Mutating a nanobody against a PIN family toxin

The target is a putative toxin-antitoxin system toxin component of the PIN family, from Chloroflexota.

Target sequence: MTEPAVTPIAVFDTNALLPLLVGATRRAQTLRRLWRARRFELCITPQSLVEVERVLTYPKVRRNFHLTDADADEAVETLKGRSRVLPGLYEGVTAIQDDVSDNVFLAAALEAGADYLVTQDPHLQSLKYYHGTQIISLTQFTRLFVPE

Starting nanobody, numbered sequentially along the chain: DVQLVESGGGLVQPGGSLRLSCAASGFTISSYWMGWFRQAPGKEREFIGAIVGIAGFTYYAISERGRFTISRDNSKNTLYLQMNSLRPEDTAVYYCAAKDPDDKGNFTPNTADYWGQGTLVTVSS

Predicted complex (target, then binder):
Amino acid sequence: MTEPAVTPIAVFDTNALLPLLVGATRRAQTLRRLWRARRFELCITPQSLVEVERVLTYPKVRRNFHLTDADADEAVETLKGRSRVLPGLYEGVTAIQDDVSDNVFLAAALEAGADYLVTQDPHLQSLKYYHGTQIISLTQFTRLFVPE
Amino acid sequence: DVQLVESGGGLVQPGGSLRLSCAASGFTISSYWMGWFRQAPGKEREFIGAIVGIAGFTYYAISERGRFTISRDNSKNTLYLQMNSLRPEDTAVYYCAAKDPDDKGNFTPNTADYWGQGTLVTVSS
């Protein structure tokens, strides 16, 4: 696999975003390095920002990711400095019938002209493709940048 | 009990600046999505930008080119819009709005829970 010729634009849903920010796996660390090196442009929704801010205060999340207050603050500040916030203002996106909140990620992808929507949600993954955006898992996204 | 009151509008020459204020009462602004909208004559009300979350994440309409800055002062429960490099096209009634973060969806005129009465900004020679 060769590197993309142009810096890819990726929208992350909330569940893909948390491992990127604070995950300890080699995959998470690799993606974080690539993100900080601007090897892809991270786009997120305001809903995801608010939810991540909330989730990072949860005692279970703090224990599972071994986070201090300083770690959580740093994750939020990095997100503020290294992401593009896209409100998903395209009305009428109705590709996911049973969850309106999932349609906001598709709308954000249209707004960004995104190459990828990175999601852990099987409903979104089942679309596979939406108006020029590939809908892929976090694992699949990582593979774009690393040899098999 | 909820009230939003905008102020700071007026007549300004092209290239000038204005700072709009929105004083909130009846709720804590840091607990809501707070935003600015505007409505030019004969146009629909359009989103300018918002500030959300405890940490205060700002974001702006895609068409916005960095001339406007949203901030808030939680101790005064007040939202601000700093507008620079004003153009005649910026002439509009400017509204602040609040959206309950527990109501899913984007911040649009249809999802806003509370509105101010608006303040008129006129950009003219």
């Amino acid at each position: 696999m060769t590197e993309p010729a142009v810096t890819p634009i990726a929208v992350f849903d909330t569940n893909a975003l948390l491992p990127l920010l604070v995950g300890a796996t080699r995959r998470a660390q690799t993606l974080r390095r690539l993100w900080r090196a601007r090897r892809f442009e991270l786009c997120i929704t305001p809903q995801s920002l608010v939810e991540v801010e909330r989730v990072l205060t949860y005692p279970k999340v703090r224990r599972n990711f071994h986070l201090t207050d300083a770690d959580a603050d740093e994750a939020v500040e990095t997100l503020k400095g290294r992401s593009r916030v896209l409100p998903g203002l395209y009305e009428g996106v109705t590709a996911i019938q049973d969850d309106v909140s999932d349609n906001v990620f598709l709308a954000a992808a249209l707004e960004a002209g995104a190459d990828y929507l990175v999601t852990q949600d099987p409903h979104l993954q089942s679309l596979k493709y939406y108006h020029g955006t590939q809908i892929i898992s976090l694992t699949q996204f990582t593979r774009l940048f690393v040899p098999e | 009990d909820v009230q939003l009151v905008e102020s700071g509008g007026g007549l300004v020459q092209p290239g000038g600046s204005l700072r709009l204020s929105c004083a909130a009462s009846g709720f804590t602004i840091s607990s809501y999505w707070m935003g600015w909208f505007r409505q030019a004559p004969g146009k629909e009300r359009e989103f300018i930008g918002a500030i959300v979350g405890i940490a205060g994440f700002t974001y702006y309409a895609i068409s916005e080119r960095g001339r406007f800055t949203i901030s808030r002062d939680n101790s005064k429960n007040t939202l601000y819009l700093q507008m620079n490099s004003l153009r005649p096209e910026d002439t509009a009634v400017y509204y602040c709005a609040a959206k309950d973060p527990d109501d899913k969806g984007n911040f649009t005129p249809n999802t806003a829970d509370y509105w101010g009465q608006g303040t008129l900004v006129t950009v003219s020679s």

All structures and binding outcomes here are computed predictions, not measurements.

The first variant makes three binder mutations: Ser31Thr, Trp33Phe and Ile54Pro. In CDR1, Ser31 has no steady contact and Trp33 rests against target Pro46, Gln47 and Val50, while in CDR2 the Ile54 backbone hydrogen-bonds to target Glu53. The variant is predicted to bind worse, so the starting design remains the incumbent, the best so far. Phe33 loses Gln47, and Pro54 only grazes Glu53. Proline lacks a backbone NH to donate, which may contribute to the loss.

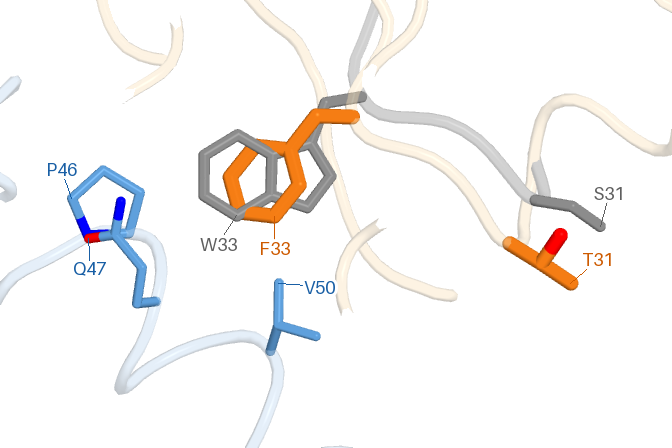
Trp33Phe and Ser31Thr with target Pro46, Gln47 and Val50, showing old side chains in gray, new ones in orange and target residues in blue. Only one of the repeated predictions is pictured each time, with dashes for its possible hydrogen bonds; a bond that most other predictions lack is treated as absent in the text.

The second variant pairs Trp33Phe with Gly105Arg in CDR3, where the glycine backbone hydrogen-bonds to target Gln47. The pair is predicted to boost binding and is carried forward. Phe33 touches target Pro46 and Val50, Arg105 keeps the backbone bond, and binder Lys104 adds another to Gln47. The loop may sit more favorably, though neither mutation can take sole credit.

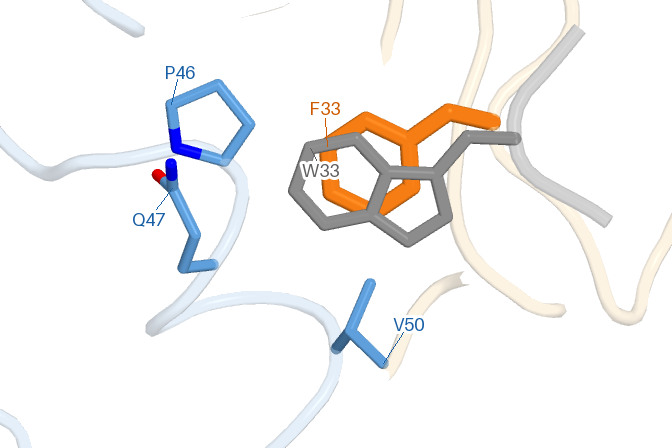
Trp33Phe beside target Pro46, Gln47 and Val50.

Next comes Asn106Ala alone. In the incumbent, this CDR3 asparagine touches target Gly88 and hydrogen-bonds to Gln47 and the Tyr90 backbone. Predicted binding improves, and the mutation is kept. Ala106 gives up those bonds and lies against target Leu89. A small nonpolar group may suit this spot better than an amide, whose hydrogen bonds must repay the cost of shedding water.

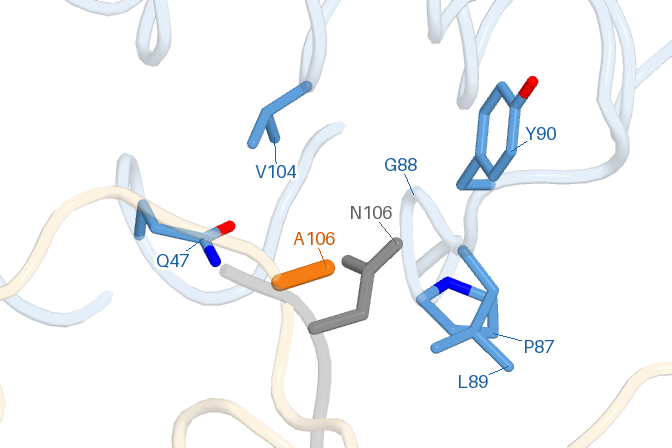
Asn106Ala with target Gln47, Gly88, Leu89 and Tyr90.

Phe33Trp and Val52Ile enlarge two binder residues that meet target Val50, with Phe33 also reaching Pro46 and Gln47 in the incumbent. Binding is predicted to stay about the same, and neither is adopted. Trp33 covers the same residues and Ile52 adds target Pro46, but binder Asp102 loses its salt bridge to target Arg54, so gains and losses may cancel.

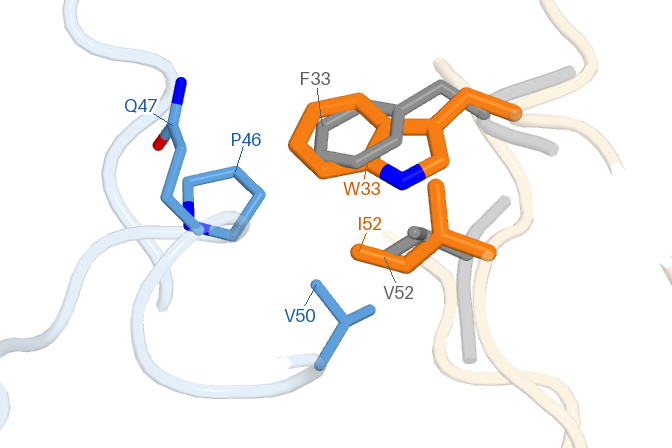
Phe33Trp and Val52Ile with target Pro46, Gln47 and Val50.

Another variant combines Tyr59Gly and Asp102Gln. Tyr59 in CDR2 lies across target Pro46, Val85 and Pro87, and Asp102 in CDR3 pairs with target Arg54. These mutations are predicted to diminish binding sharply. Gly59 scarcely reaches Val85, and Gln102 has no steady partner. Losing either the ring's broad nonpolar surface or the charge pair could be responsible.

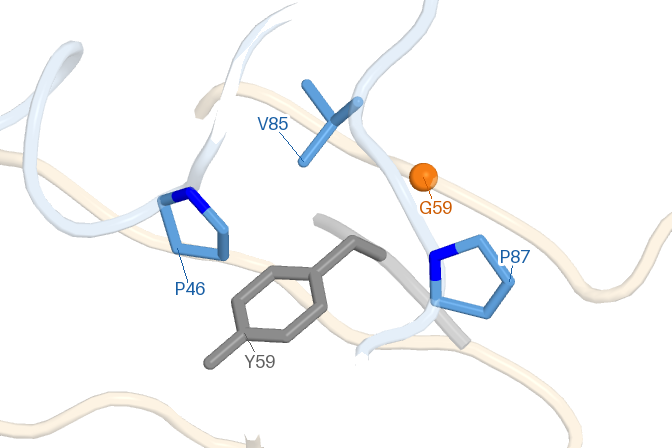
Tyr59Gly with target Pro46, Val85 and Pro87.

Phe33Leu and Phe57Ser replace two binder rings, the first on target Pro46, Gln47 and Val50, the second, in CDR2, on target Leu49, Val76, Leu79 and Lys80. This variant is predicted to bind far worse and cannot be placed reliably on the target. One plausible cause is that small, polar serine covers a largely hydrophobic patch poorly.

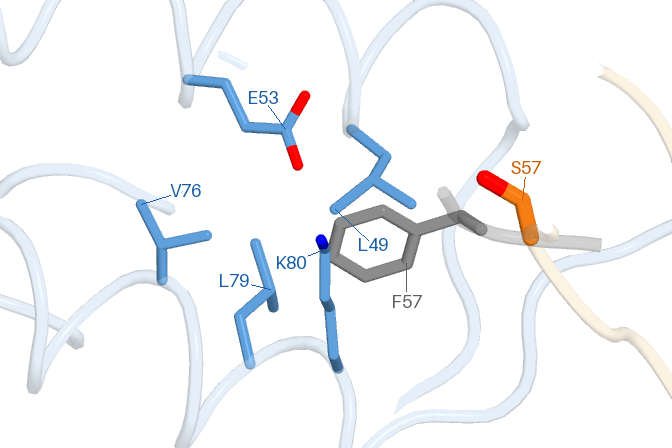
Phe57Ser with target Leu49, Val76, Leu79 and Lys80.

Phe57Leu changes the ring on that same patch, accompanied by Phe107Met at a CDR3 position that only brushes target Leu89. Predicted binding is essentially unchanged, and the incumbent stays. Leu57 keeps target Leu49 and trades its other partners for Pro46 and Val85, while Met107 remains peripheral.

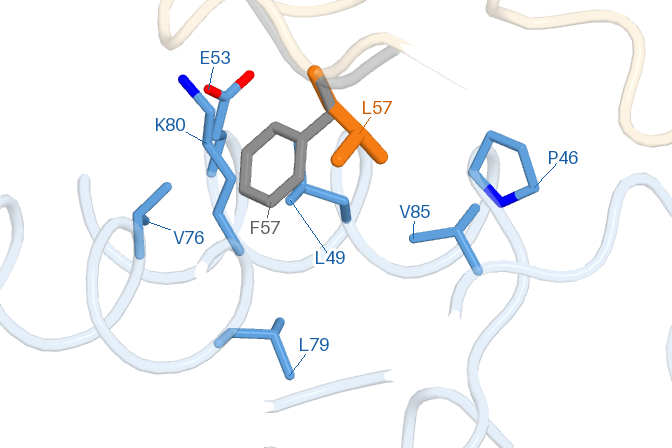
Phe57Leu with target Pro46, Leu49, Val76 and Val85.

Phe57Leu is then tried alone, again removing the ring from target Leu49, Val76, Leu79 and Lys80. It too is predicted to bind about as well as the incumbent and is set aside. Leucine makes the same shift, and binder Ile62 gains contact with target Pro87. The position appears to need hydrophobic bulk, but not necessarily a ring.

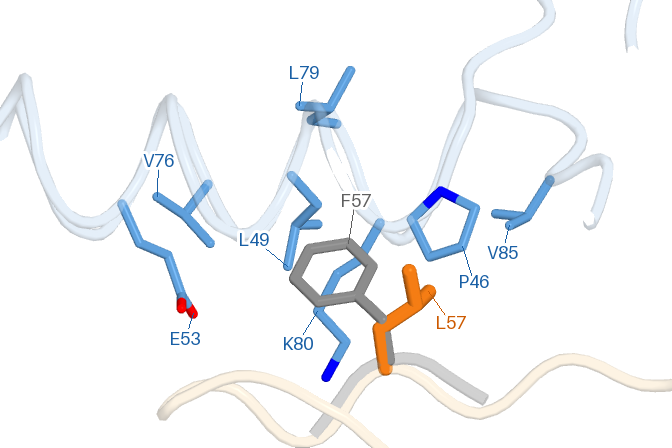
Phe57Leu alone, with target Pro46, Leu49, Lys80 and Val85.

Ile54Arg and Ala106Leu alter the binder residues that bond to target Glu53 and touch target Leu89, respectively. Together they are predicted to diminish binding. Arg54 retains the backbone bond but forms no salt bridge. Leu106 moves onto target Gly88 and Val104, binder Phe47 leaves target Leu89, and binder Lys104 loses its salt bridge to target Glu51. Extra bulk at 106 may displace its neighbors.

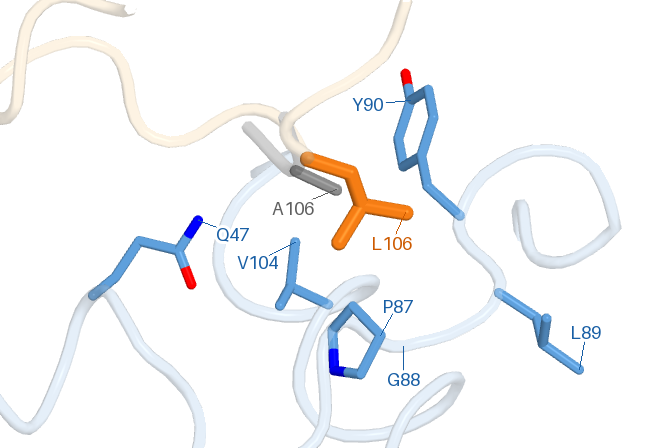
Ala106Leu with target Gly88, Leu89 and Val104.

Ala55Trp and Arg105Tyr both change binder residues that hydrogen-bond through the backbone: Ala55 to target Glu53 and Lys80, and Arg105 to target Gln47 while also touching Val100. The prediction shows no real change in binding, so the incumbent stands. The bonds persist, which may explain the tolerance. Trp55 adds packing against target Glu53, Leu56 and Val76, perhaps offset by loss of the binder Lys104 salt bridge.

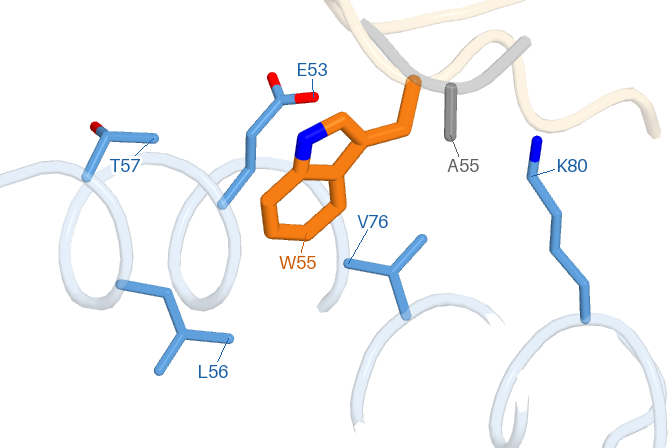
Ala55Trp with target Glu53, Leu56, Val76 and Lys80.

Gly53Tyr, Tyr59Met and Pro101Arg arrive together. Binder Gly53 lightly touches target Val50 and Glu53, Pro101 grazes Val50, and Tyr59 covers target Pro46, Val85 and Pro87. Much worse binding is predicted, with no dependable binding geometry. Removing the tyrosine ring is a suspect again, although crowding from either enlarged residue could also matter.

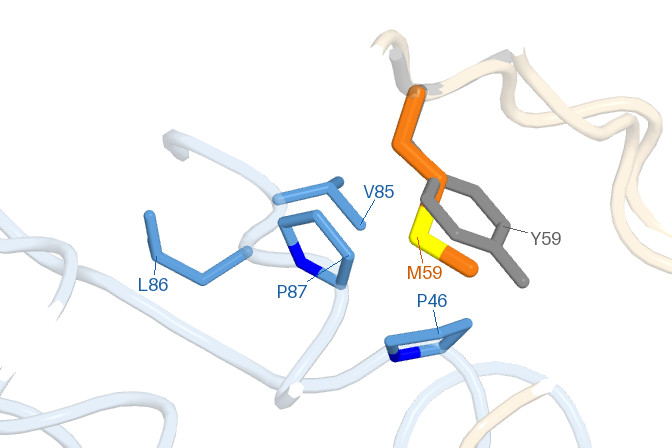
Tyr59Met, overlaid on the incumbent's pose, with target Pro46, Val85 and Pro87.

The next variant carries Ser31Asp, Phe57Leu and Pro101Thr. Binder Ser31 has no steady partner, Phe57 occupies the patch around target Leu49, and Pro101 in CDR3 just reaches target Val50. It is predicted to bind better and becomes the incumbent. Thr101 presses against Val50 and hydrogen-bonds to target Arg54, Leu57 shifts as before, and Asp31 makes no lasting contact. Since Phe57Leu alone is neutral, threonine is a plausible contributor, but no variant isolates it.

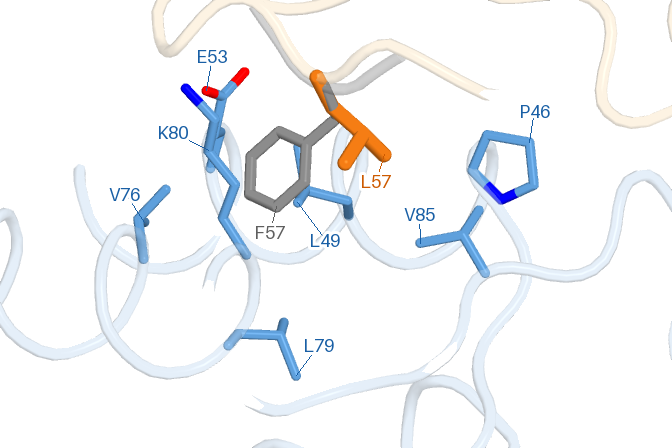
Phe57Leu with target Pro46, Leu49, Leu79 and Val85.

Gly53Asp and Tyr59Asp put acids where the binder skims target Glu53 and covers target Pro46, Val85 and Pro87. They are predicted to diminish binding greatly, and no trustworthy complex emerges. Asp53 may be repelled by Glu53, while Asp59 would set a charge against nonpolar surface.

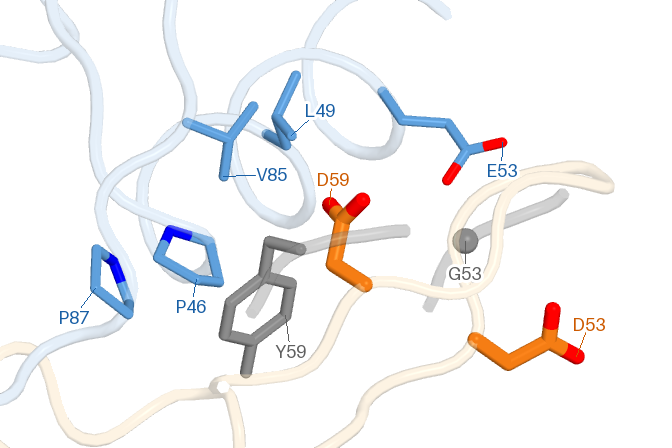
Tyr59Asp and Gly53Asp with target Pro46, Glu53, Val85 and Pro87.

Phe33Trp returns with Ala106Glu. Phe33 sits on target Pro46, Gln47 and Val50, and Ala106 now lightly touches target Gln47, Pro87, Gly88, Leu89 and Val104. Predicted binding falls steeply, leaving the binder's placement uncertain. Because tryptophan is tolerated in earlier designs, suspicion falls on glutamate, which may be too large and charged for this niche.

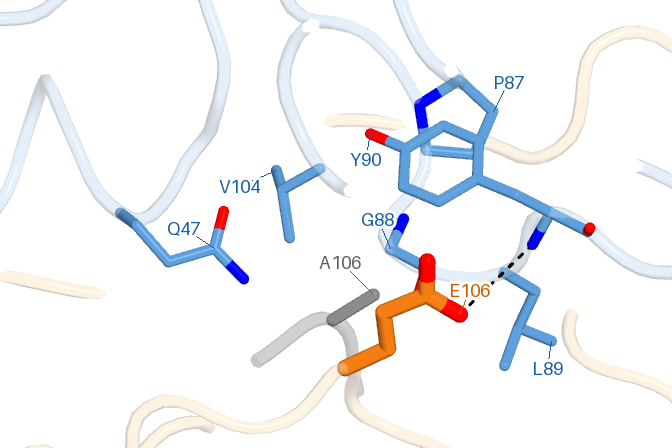
Ala106Glu with target Gln47, Pro87, Gly88, Leu89 and Val104.

Ile54Pro now appears alone, at the residue whose backbone bonds to target Glu53. The variant is predicted to bind worse. Pro54 loses the bond and hardly meets Glu53. Arginine preserves that bond, so the likely problem is proline's missing NH, perhaps together with its rigidity.

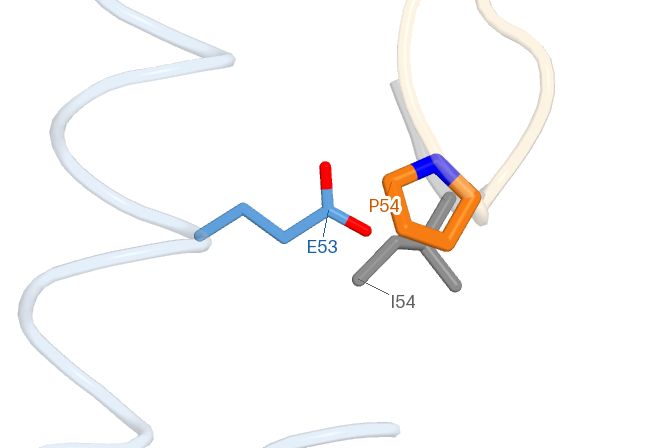
Ile54Pro beside target Glu53.

Phe33Tyr adds a hydroxyl to the ring on target Pro46, Gln47 and Val50, while Ala106Arg lengthens the side chain near target Leu89. The combination is predicted to diminish binding. Tyr33 hydrogen-bonds to Gln47 and Arg106 leans on Leu89, but binder Tyr59, Ile62 and Arg105 lose their respective contacts with target Val85, Pro87 and Gln47. The new interactions seem to come at the expense of established ones.

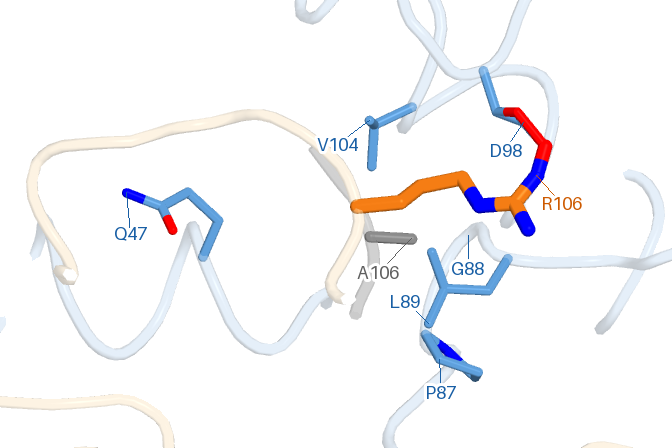
Ala106Arg with target Gln47, Pro87, Leu89 and Asp98.

Tyr59Arg, on its own, replaces the ring covering target Pro46, Val85 and Pro87. It is predicted to bind far worse, with no reliable bound arrangement. This isolates position 59 and suggests that a flexible, charged chain cannot substitute for a flat ring against prolines and valine.

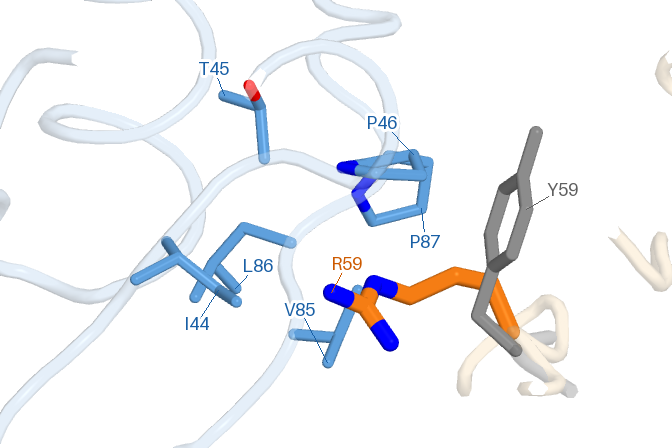
Tyr59Arg, overlaid on the incumbent's pose, with target Pro46, Val85 and Pro87.

The best design overall carries Ser31Asp, Trp33Phe, Phe57Leu, Pro101Thr, Gly105Arg and Asn106Ala. It is predicted to bind far better than the starting nanobody, with a confidently modelled interface.

Final sequence: DVQLVESGGGLVQPGGSLRLSCAASGFTISDYFMGWFRQAPGKEREFIGAIVGIAGLTYYAISERGRFTISRDNSKNTLYLQMNSLRPEDTAVYYCAAKDTDDKRAFTPNTADYWGQGTLVTVSS

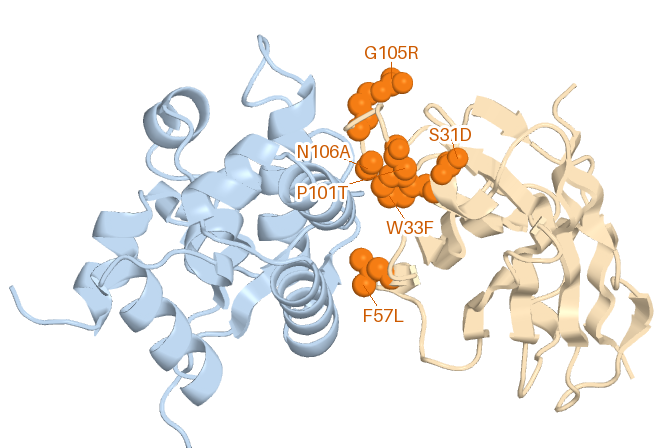
The final complex, with the target in pale blue, the binder in pale orange and side chains that differ from the start as orange spheres.

Against this target, the predictions favor hydrophobic cover for its Pro46, Leu49, Val50, Val85 and Pro87. The binder supplies this with phenylalanine or tryptophan at 33, valine or isoleucine at 52, leucine or phenylalanine at 57, and especially Tyr59, since every variant lacking it is predicted to bind far worse.

Around that core, they favor backbone hydrogen bonds from binder 54 and 55 to target Glu53, from 55 to target Lys80, and from 105 to target Gln47. Polar CDR3 side chains complete the interface, with Thr101 and Asp102 meeting target Arg54 and Lys104 pairing with target Glu51. Small, nonpolar alanine is preferred at binder 106.

The predictions argue against proline at binder 54 and charge at 59. Serine at 57 and larger residues at 53 or 106 also look unfavorable, although that evidence comes mostly from combined mutations.